# Fitting a helical minibinder to a cyanobacterial DUF2555 protein

A tryptophan, its broad indole ring projecting from a helix, was the landmark of the binding site on this DUF2555 domain-containing protein from Cyanophyceae. Around it lay leucines, phenylalanines and acidic loops, and against them sat a 76-residue minibinder.

Target sequence: MSTLNDVSQESVLAMTRESVAELAKRLEQDAYDSAFDGLKDWHLLRAIAFQRPELVQNYTYLLDNEPFDEE

Starting binder sequence: SSEERLLERLHRRIMNIIANEDEDEIDDIDDLISQMSPDAISFLRFKLKRLLKELKFQGKKRKRRIVRRILRRLSQ

Here is the predicted structure of the unmutated complex.
Amino acid sequence: MSTLNDVSQESVLAMTRESVAELAKRLEQDAYDSAFDGLKDWHLLRAIAFQRPELVQNYTYLLDNEPFDEE
Amino acid sequence: SSEERLLERLHRRIMNIIANEDEDEIDDIDDLISQMSPDAISFLRFKLKRLLKELKFQGKKRKRRIVRRILRRLSQ
């Protein structure tokens, strides 16, 4: 069972433009005391992208599996 | 929880390998990787891709090679 499915619908529905911006900022800055706290925010951002994509349209660069410099 | 501890352990091991440039230790993380959920792996890849960009800006060629090797292991 995917951990993405563990994010509650209430958490996603409570998000606003402003709270998504703060979520994205935390992820970009790696502003976490533990990797697991970062993982929880990552799950939330991905759940928002699935259920309410209009809220994250400016943050798709955080969600993309871009090619990295593989050589 | 056990997933929390495994993620913290894997993350710490990865960052130490990169910081110390311990290329010989890269193969030793496969057991921990095999125990991670797909979402945890995806998150670690996200973090390392961002680190790779920062290292490219800094010109840290050996650390970049090590990060790329770890990313390839996270892709399997």
């Amino acid at each position: 069972m995917s951990t993405l499915n563990d994010v509650s619908q209430e958490s996603v529905l409570a998000m606003t433009r402003e709270s998504v911006a703060e979520l994205a900022k935390r992820l970009e800055q790696d502003a976490y005391d533990s990797a697991f706290d970062g993982l929880k925010d990552w799950h939330l951002l991905r759940a928002i992208a699935f259920q309410r994509p209009e809220l994250v349209q400016n943050y798709t660069y955080l969600l993309d599996n871009e090619p990295f410099d593989e050589e | 929880s056990s997933e929390e501890r495994l993620l913290e352990r894997l993350h710490r091991r990865i960052m130490n390998i990169i910081a110390n440039e311990d290329e010989d230790e890269i193969d030793d993380i496969d057991d921990l990787i095999s125990q991670m959920s797909p979402d945890a792996i995806s998150f670690l890849r996200f973090k390392l891709k961002r680190l790779l960009k920062e290292l490219k800006f800094q010109g840290k060629k050996r650390k970049r090679r090590i990060v790329r090797r770890i990313l390839r292991r996270l892709s399997q």

Every structure and outcome here was computed as a prediction of binding, and none was measured. Each round added mutations to the current lead, initially the starting binder, and was compared with it.

## The tryptophan patch and its rim

Round 1 introduced F43E and F46P, and predicted affinity fell steeply. On the binder's third helix, Phe43 had rested against the target's Ala35, Gly38, Leu39 and Trp42, while Phe46 had covered its Leu27, Trp42 and Leu62. The variant could not be placed reliably. A charge facing a nonpolar patch and a proline within a helix were both plausible causes.

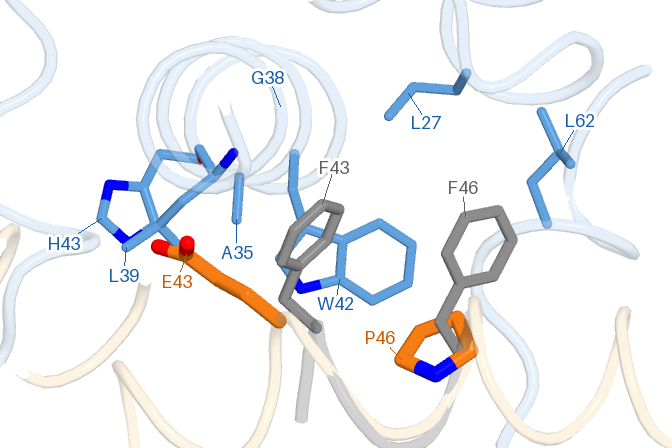
F43E and F46P, overlaid on the earlier pose near the target's Leu27, Leu39, Trp42 and Leu62, with old side chains gray, new ones orange and target residues blue. These views use one predicted model apiece and draw its polar contacts as dashes; the discussion ignores those that don't recur across predictions.

In round 2, D39N with R72K was predicted to be neutral. The binder's Asp39 had formed a salt bridge with the target's Arg46 and leaned on its His43, whereas asparagine hydrogen-bonded to that histidine. One polar contact may have made up for the other. Binder position 72, on the fourth helix, only grazed the target with either side chain. The starting binder remained the lead.

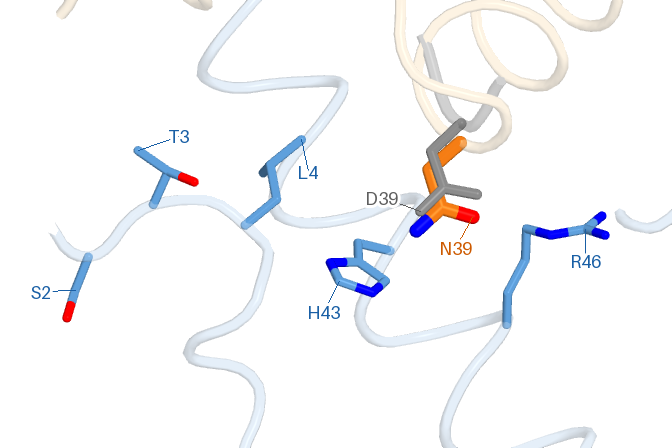
D39N beside the target's His43 and Arg46.

Round 3 paired E8N with E54K and was computed to be favorable. On the binder's first helix, Glu8 had hydrogen-bonded to the target's Ser34 and to the backbone of its Ala35 and Phe36. Asn8 kept the backbone bonds, while binder position 54 made no lasting contact before or after. Removing negative charge may have suited this acidic target, but neither mutation could be credited alone. Both were carried forward.

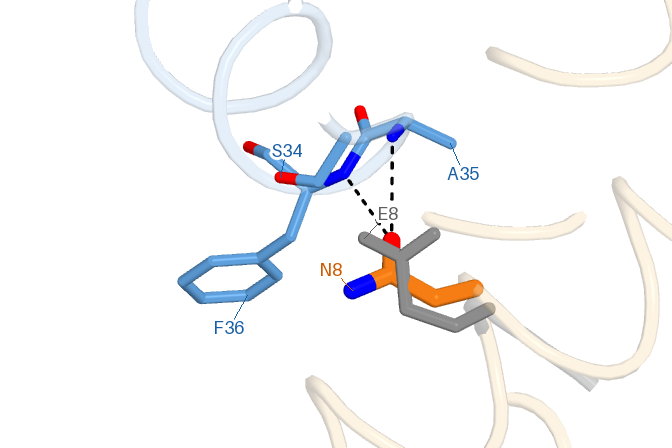
E8N with the target's Ser34, Ala35 and Phe36.

With F46M and R50L in round 4, predicted affinity rose sharply. The binder's Met46 lay against the target's Trp42 and Leu62, as the phenylalanine had in the current lead. Leu50 gave up arginine's salt bridge to the target's Glu28 and instead nestled against Glu28, Tyr61 and Leu62. Nearby, the binder's Ser42 gained a hydrogen bond to the target's Asp64, and its Arg45 settled against the same residue.

Flexible methionine and nonpolar leucine may together have fitted this surface more closely, though their shares were not separated. This variant became the current lead.

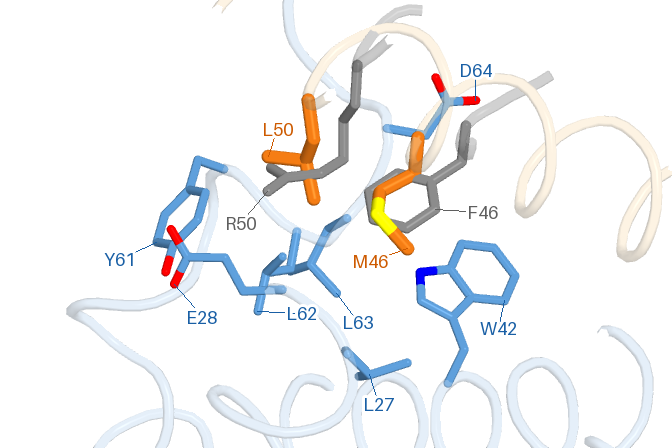
F46M and R50L among the target's Glu28, Trp42, Tyr61 and Leu62.

## The flanking helices and the central contacts

Round 5, L7W with R68K, was predicted to be deleterious. The binder's Leu7 had touched the target's Ala35, Phe36 and Leu39. Tryptophan lost Leu39, and the neighboring Asn8 lost its backbone bonds, suggesting that the bulky ring disturbed the first helix's seating. On the fourth helix, Arg68 had held the target's Asp69 by a salt bridge and a backbone hydrogen bond, and lay along Glu70 and Glu71. Lysine kept the charge but only skimmed this acidic tail, perhaps for lack of arginine's broad guanidinium group. The lead was kept.

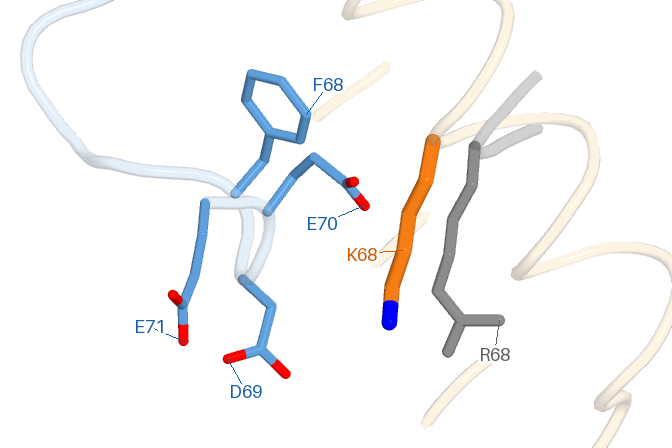
R68K beside the target's Phe68, Asp69, Glu70 and Glu71.

E3F and L51K, in round 6, left predicted affinity essentially unchanged. The binder's Glu3 had made no stable contact, and phenylalanine there reached the target's Phe36. Binder position 51 stayed clear of the target either way. An added aromatic contact at the edge evidently did not guarantee a gain, and neither mutation was retained.

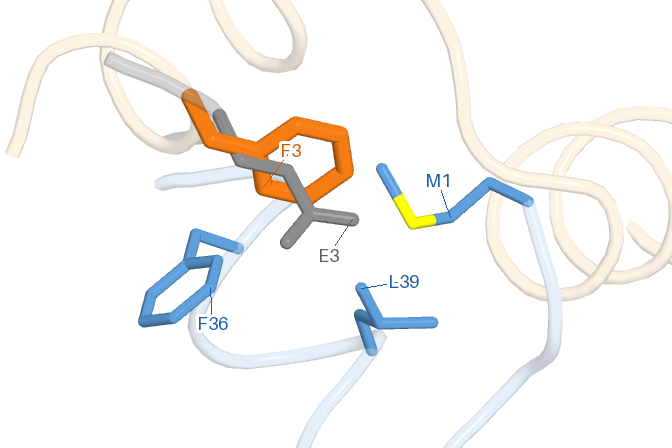
E3F near the target's Phe36 and Leu39.

Round 7 combined F43K with R68F and was computed to be strongly unfavorable. No reliable binding arrangement emerged. Lysine put a charge where the binder's Phe43 had met the target's Gly38, Leu39 and Trp42, and phenylalanine could not reproduce Arg68's salt bridge to the target's Asp69. Either mismatch could have been responsible, and the lead stood.

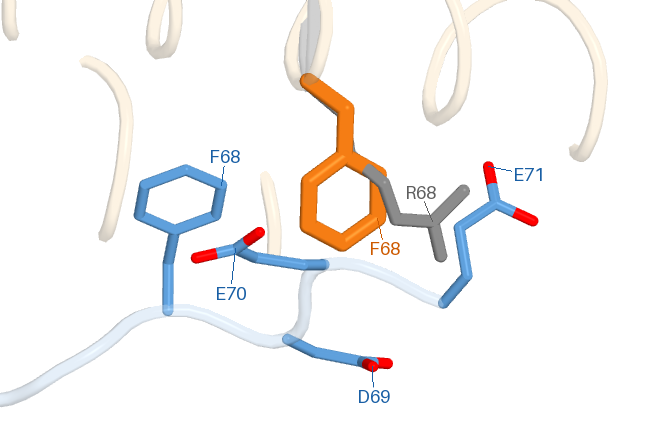
R68F, overlaid on the earlier pose, with the target's Phe68, Asp69, Glu70 and Glu71.

Predicted affinity dropped heavily in round 8, which made E3F and F43V. The binder's Phe3 again touched the target's Phe36. Val43 still met the target's Leu39 and Trp42 but no longer reached Gly38, and the binder's Met46 lost contact with the tryptophan. Since E3F had been tolerated in round 6, F43V was the likelier cause. Glycine leaves room that a large ring can fill, and valine was probably too short. The pair was discarded.

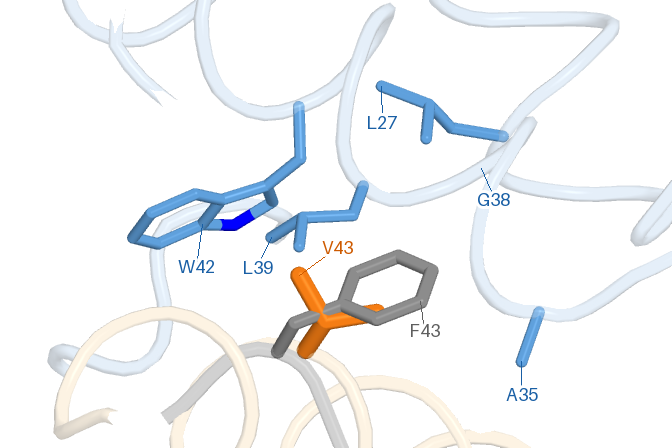
F43V facing the target's Gly38, Leu39 and Trp42.

In round 9, L7F and L50H were predicted to be highly deleterious. The binder's Phe7 kept leucine's partners, the target's Ala35, Phe36 and Leu39. His50, however, lost the target's Tyr61 and Leu62 and only brushed Glu28. A polar imidazole may have suited that surface poorly, although a cost from the larger residue at position 7 could not be excluded. The lead did not change.

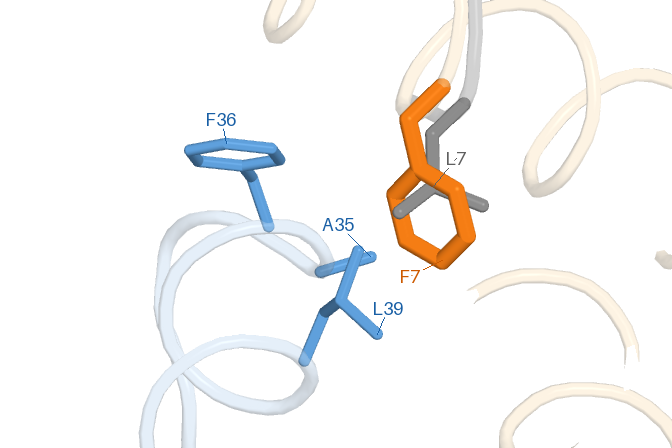
L7F against the target's Ala35, Phe36 and Leu39.

D39E with M46N, in round 10, brought a large fall in predicted affinity. The binder's Glu39 still leaned on the target's His43, but without aspartate's hydrogen bond to it or the salt bridge to Arg46. Asn46 exchanged methionine's packing on the target's Trp42 and Leu62 for a hydrogen bond to the Leu62 backbone. That bond probably did little to replace the nonpolar cover, and the variant was set aside.

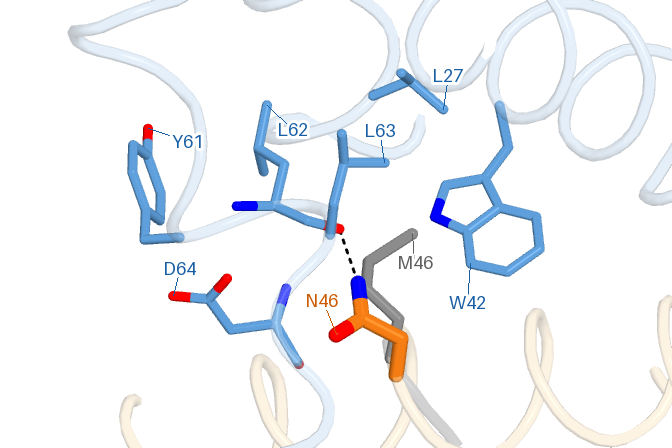
M46N near the target's Trp42, Tyr61 and Leu62.

## The polar edges and neighboring packing

Round 11 tried D39S and S75T, a pair computed to be neutral. The binder's Ser39 kept the hydrogen bond to the target's His43 and gave up the salt bridge to Arg46. At the end of the fourth helix, Thr75 grazed the target's Phe68 just as serine had. As in round 2, the charge at binder position 39 appeared dispensable. The current lead stayed.

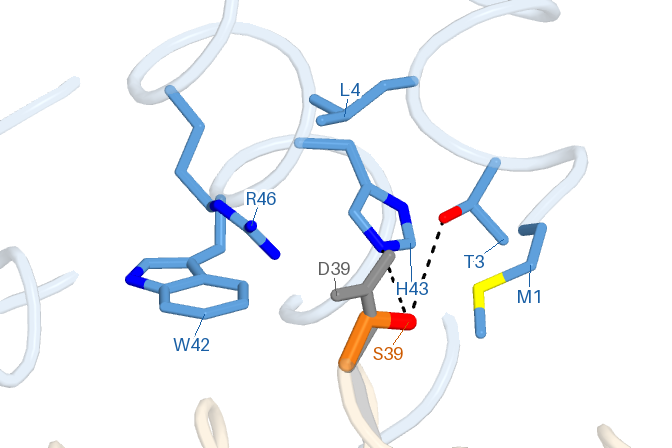
D39S with the target's Trp42, His43 and Arg46.

For E3M and E4L in round 12, the prediction was strongly unfavorable. Binder position 3 remained without a lasting partner, and Leu4 lay against the target's Phe36 as glutamate had. The contacts did not explain the loss, and both mutations were dropped.

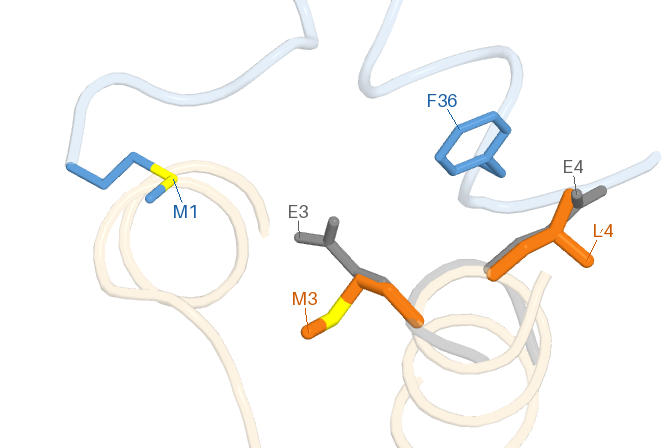
E4L and E3M near the target's Met1 and Phe36.

Round 13 made N8Y and M46I, and predicted affinity declined sharply. The binder's Tyr8 lost the bonds to the backbone of the target's Ala35 and Phe36 and found no steady replacement. Ile46 touched the target's Leu62 and Asp64 but not Trp42, perhaps because a branched side chain lacked methionine's reach. Farther away, the binder's Lys56 and Arg68 both lost salt bridges to the target's Asp69. The damage could not be assigned to one mutation, and the lead was retained.

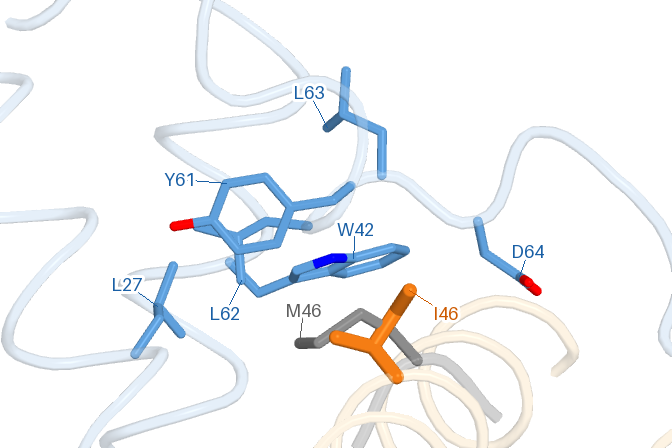
M46I among the target's Trp42, Leu62 and Asp64.

E3I with A40V was predicted to make no real difference in round 14. The binder's Ile3 picked up a contact with the target's Leu4, while Val40, like alanine before it, only skirted the target's Leu39. Both positions seemed too peripheral for these nonpolar additions to matter, and neither was adopted.

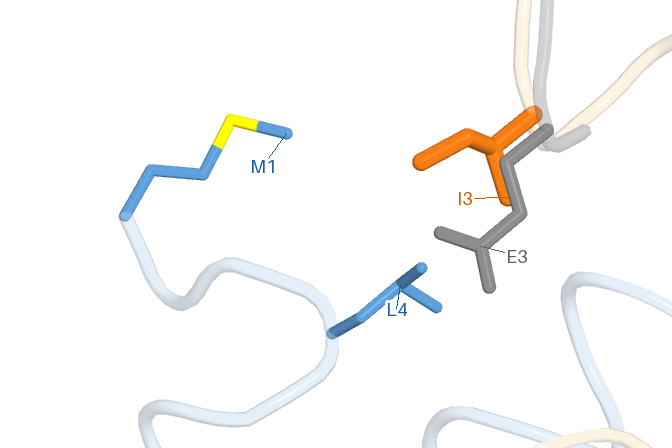
E3I beside the target's Met1 and Leu4.

In round 15, predicted affinity held level with D39E and L50V. The binder's Glu39 again kept only its packing on the target's His43. Val50 retained the target's Tyr61 but not Glu28 or Leu62, and the binder's Lys54 gained a hydrogen bond to the Glu28 backbone, which may have compensated. A smaller aliphatic residue was thus tolerated at position 50, and the tolerance of D39E pointed to M46N as the main liability in round 10. The lead was unchanged.

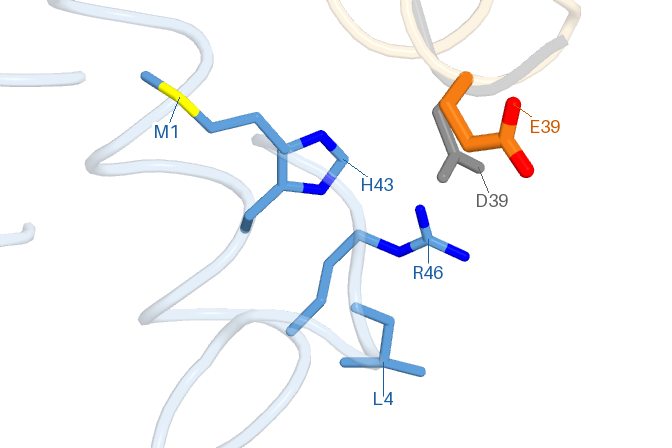
D39E near the target's His43 and Arg46.

Round 16, E3Y with S42D, was computed to be unfavorable. The binder's Tyr3 scarcely reached the target's Phe36. Asp42 still lay against the target's Trp42 but lost serine's hydrogen bond to Asp64, and the binder's Arg45 lost its salt bridge to that aspartate. Repulsion between the neighboring carboxylates was a plausible explanation, and the pair was not kept.

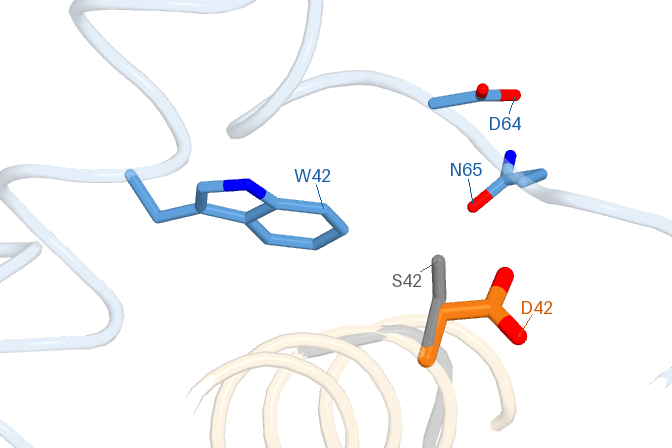
S42D with the target's Trp42, Asp64 and Asn65.

## The whole interface

The best design was the lead from round 4, carrying E8N, F46M, R50L and E54K. Its predicted affinity was far above that of the starting binder, and its interface was modelled with confidence.

Final binder sequence: SSEERLLNRLHRRIMNIIANEDEDEIDDIDDLISQMSPDAISFLRMKLKLLLKKLKFQGKKRKRRIVRRILRRLSQ

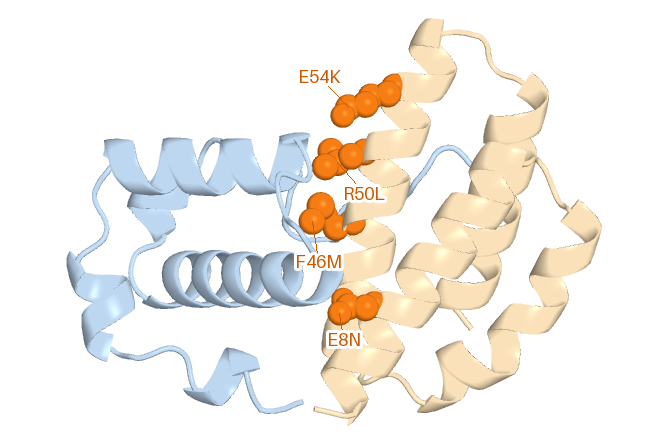
The final complex, with the target pale blue, the binder pale orange and the side chains that differ from the start shown as orange spheres.

The predictions favored a nonpolar face on the binder's third helix. That meant a large aromatic at position 43 over the target's Gly38, Leu39 and Trp42, methionine at 46 spanning its Trp42 and Leu62, and leucine or valine at 50 against its Tyr61. On the first helix, they favored Leu7 on the target's Ala35, Phe36 and Leu39, with Asn8 bonded to the adjacent backbone.

Along the target's acidic tail, the preferred design offered neutral or basic partners: the binder's Ser42, Arg45 and Lys49 for Asp64, Lys53 for Glu66, and Lys56 and Arg68 for Asp69. Its Leu52 and Leu71 covered the target's Phe68. Of these binder positions, only 42 and 68 were varied. Binder position 39 accepted several polar residues, and added nonpolar contacts at position 3 brought no predicted gain.

Because mutations came in pairs, the cautions remained inferences. The predictions argued against a charged or small residue at binder position 43, proline, asparagine or isoleucine at 46, histidine at 50, aromatics at 7 or 8, an acid at 42, replacing Arg68, and replacing Glu3 and Glu4 together with nonpolar residues.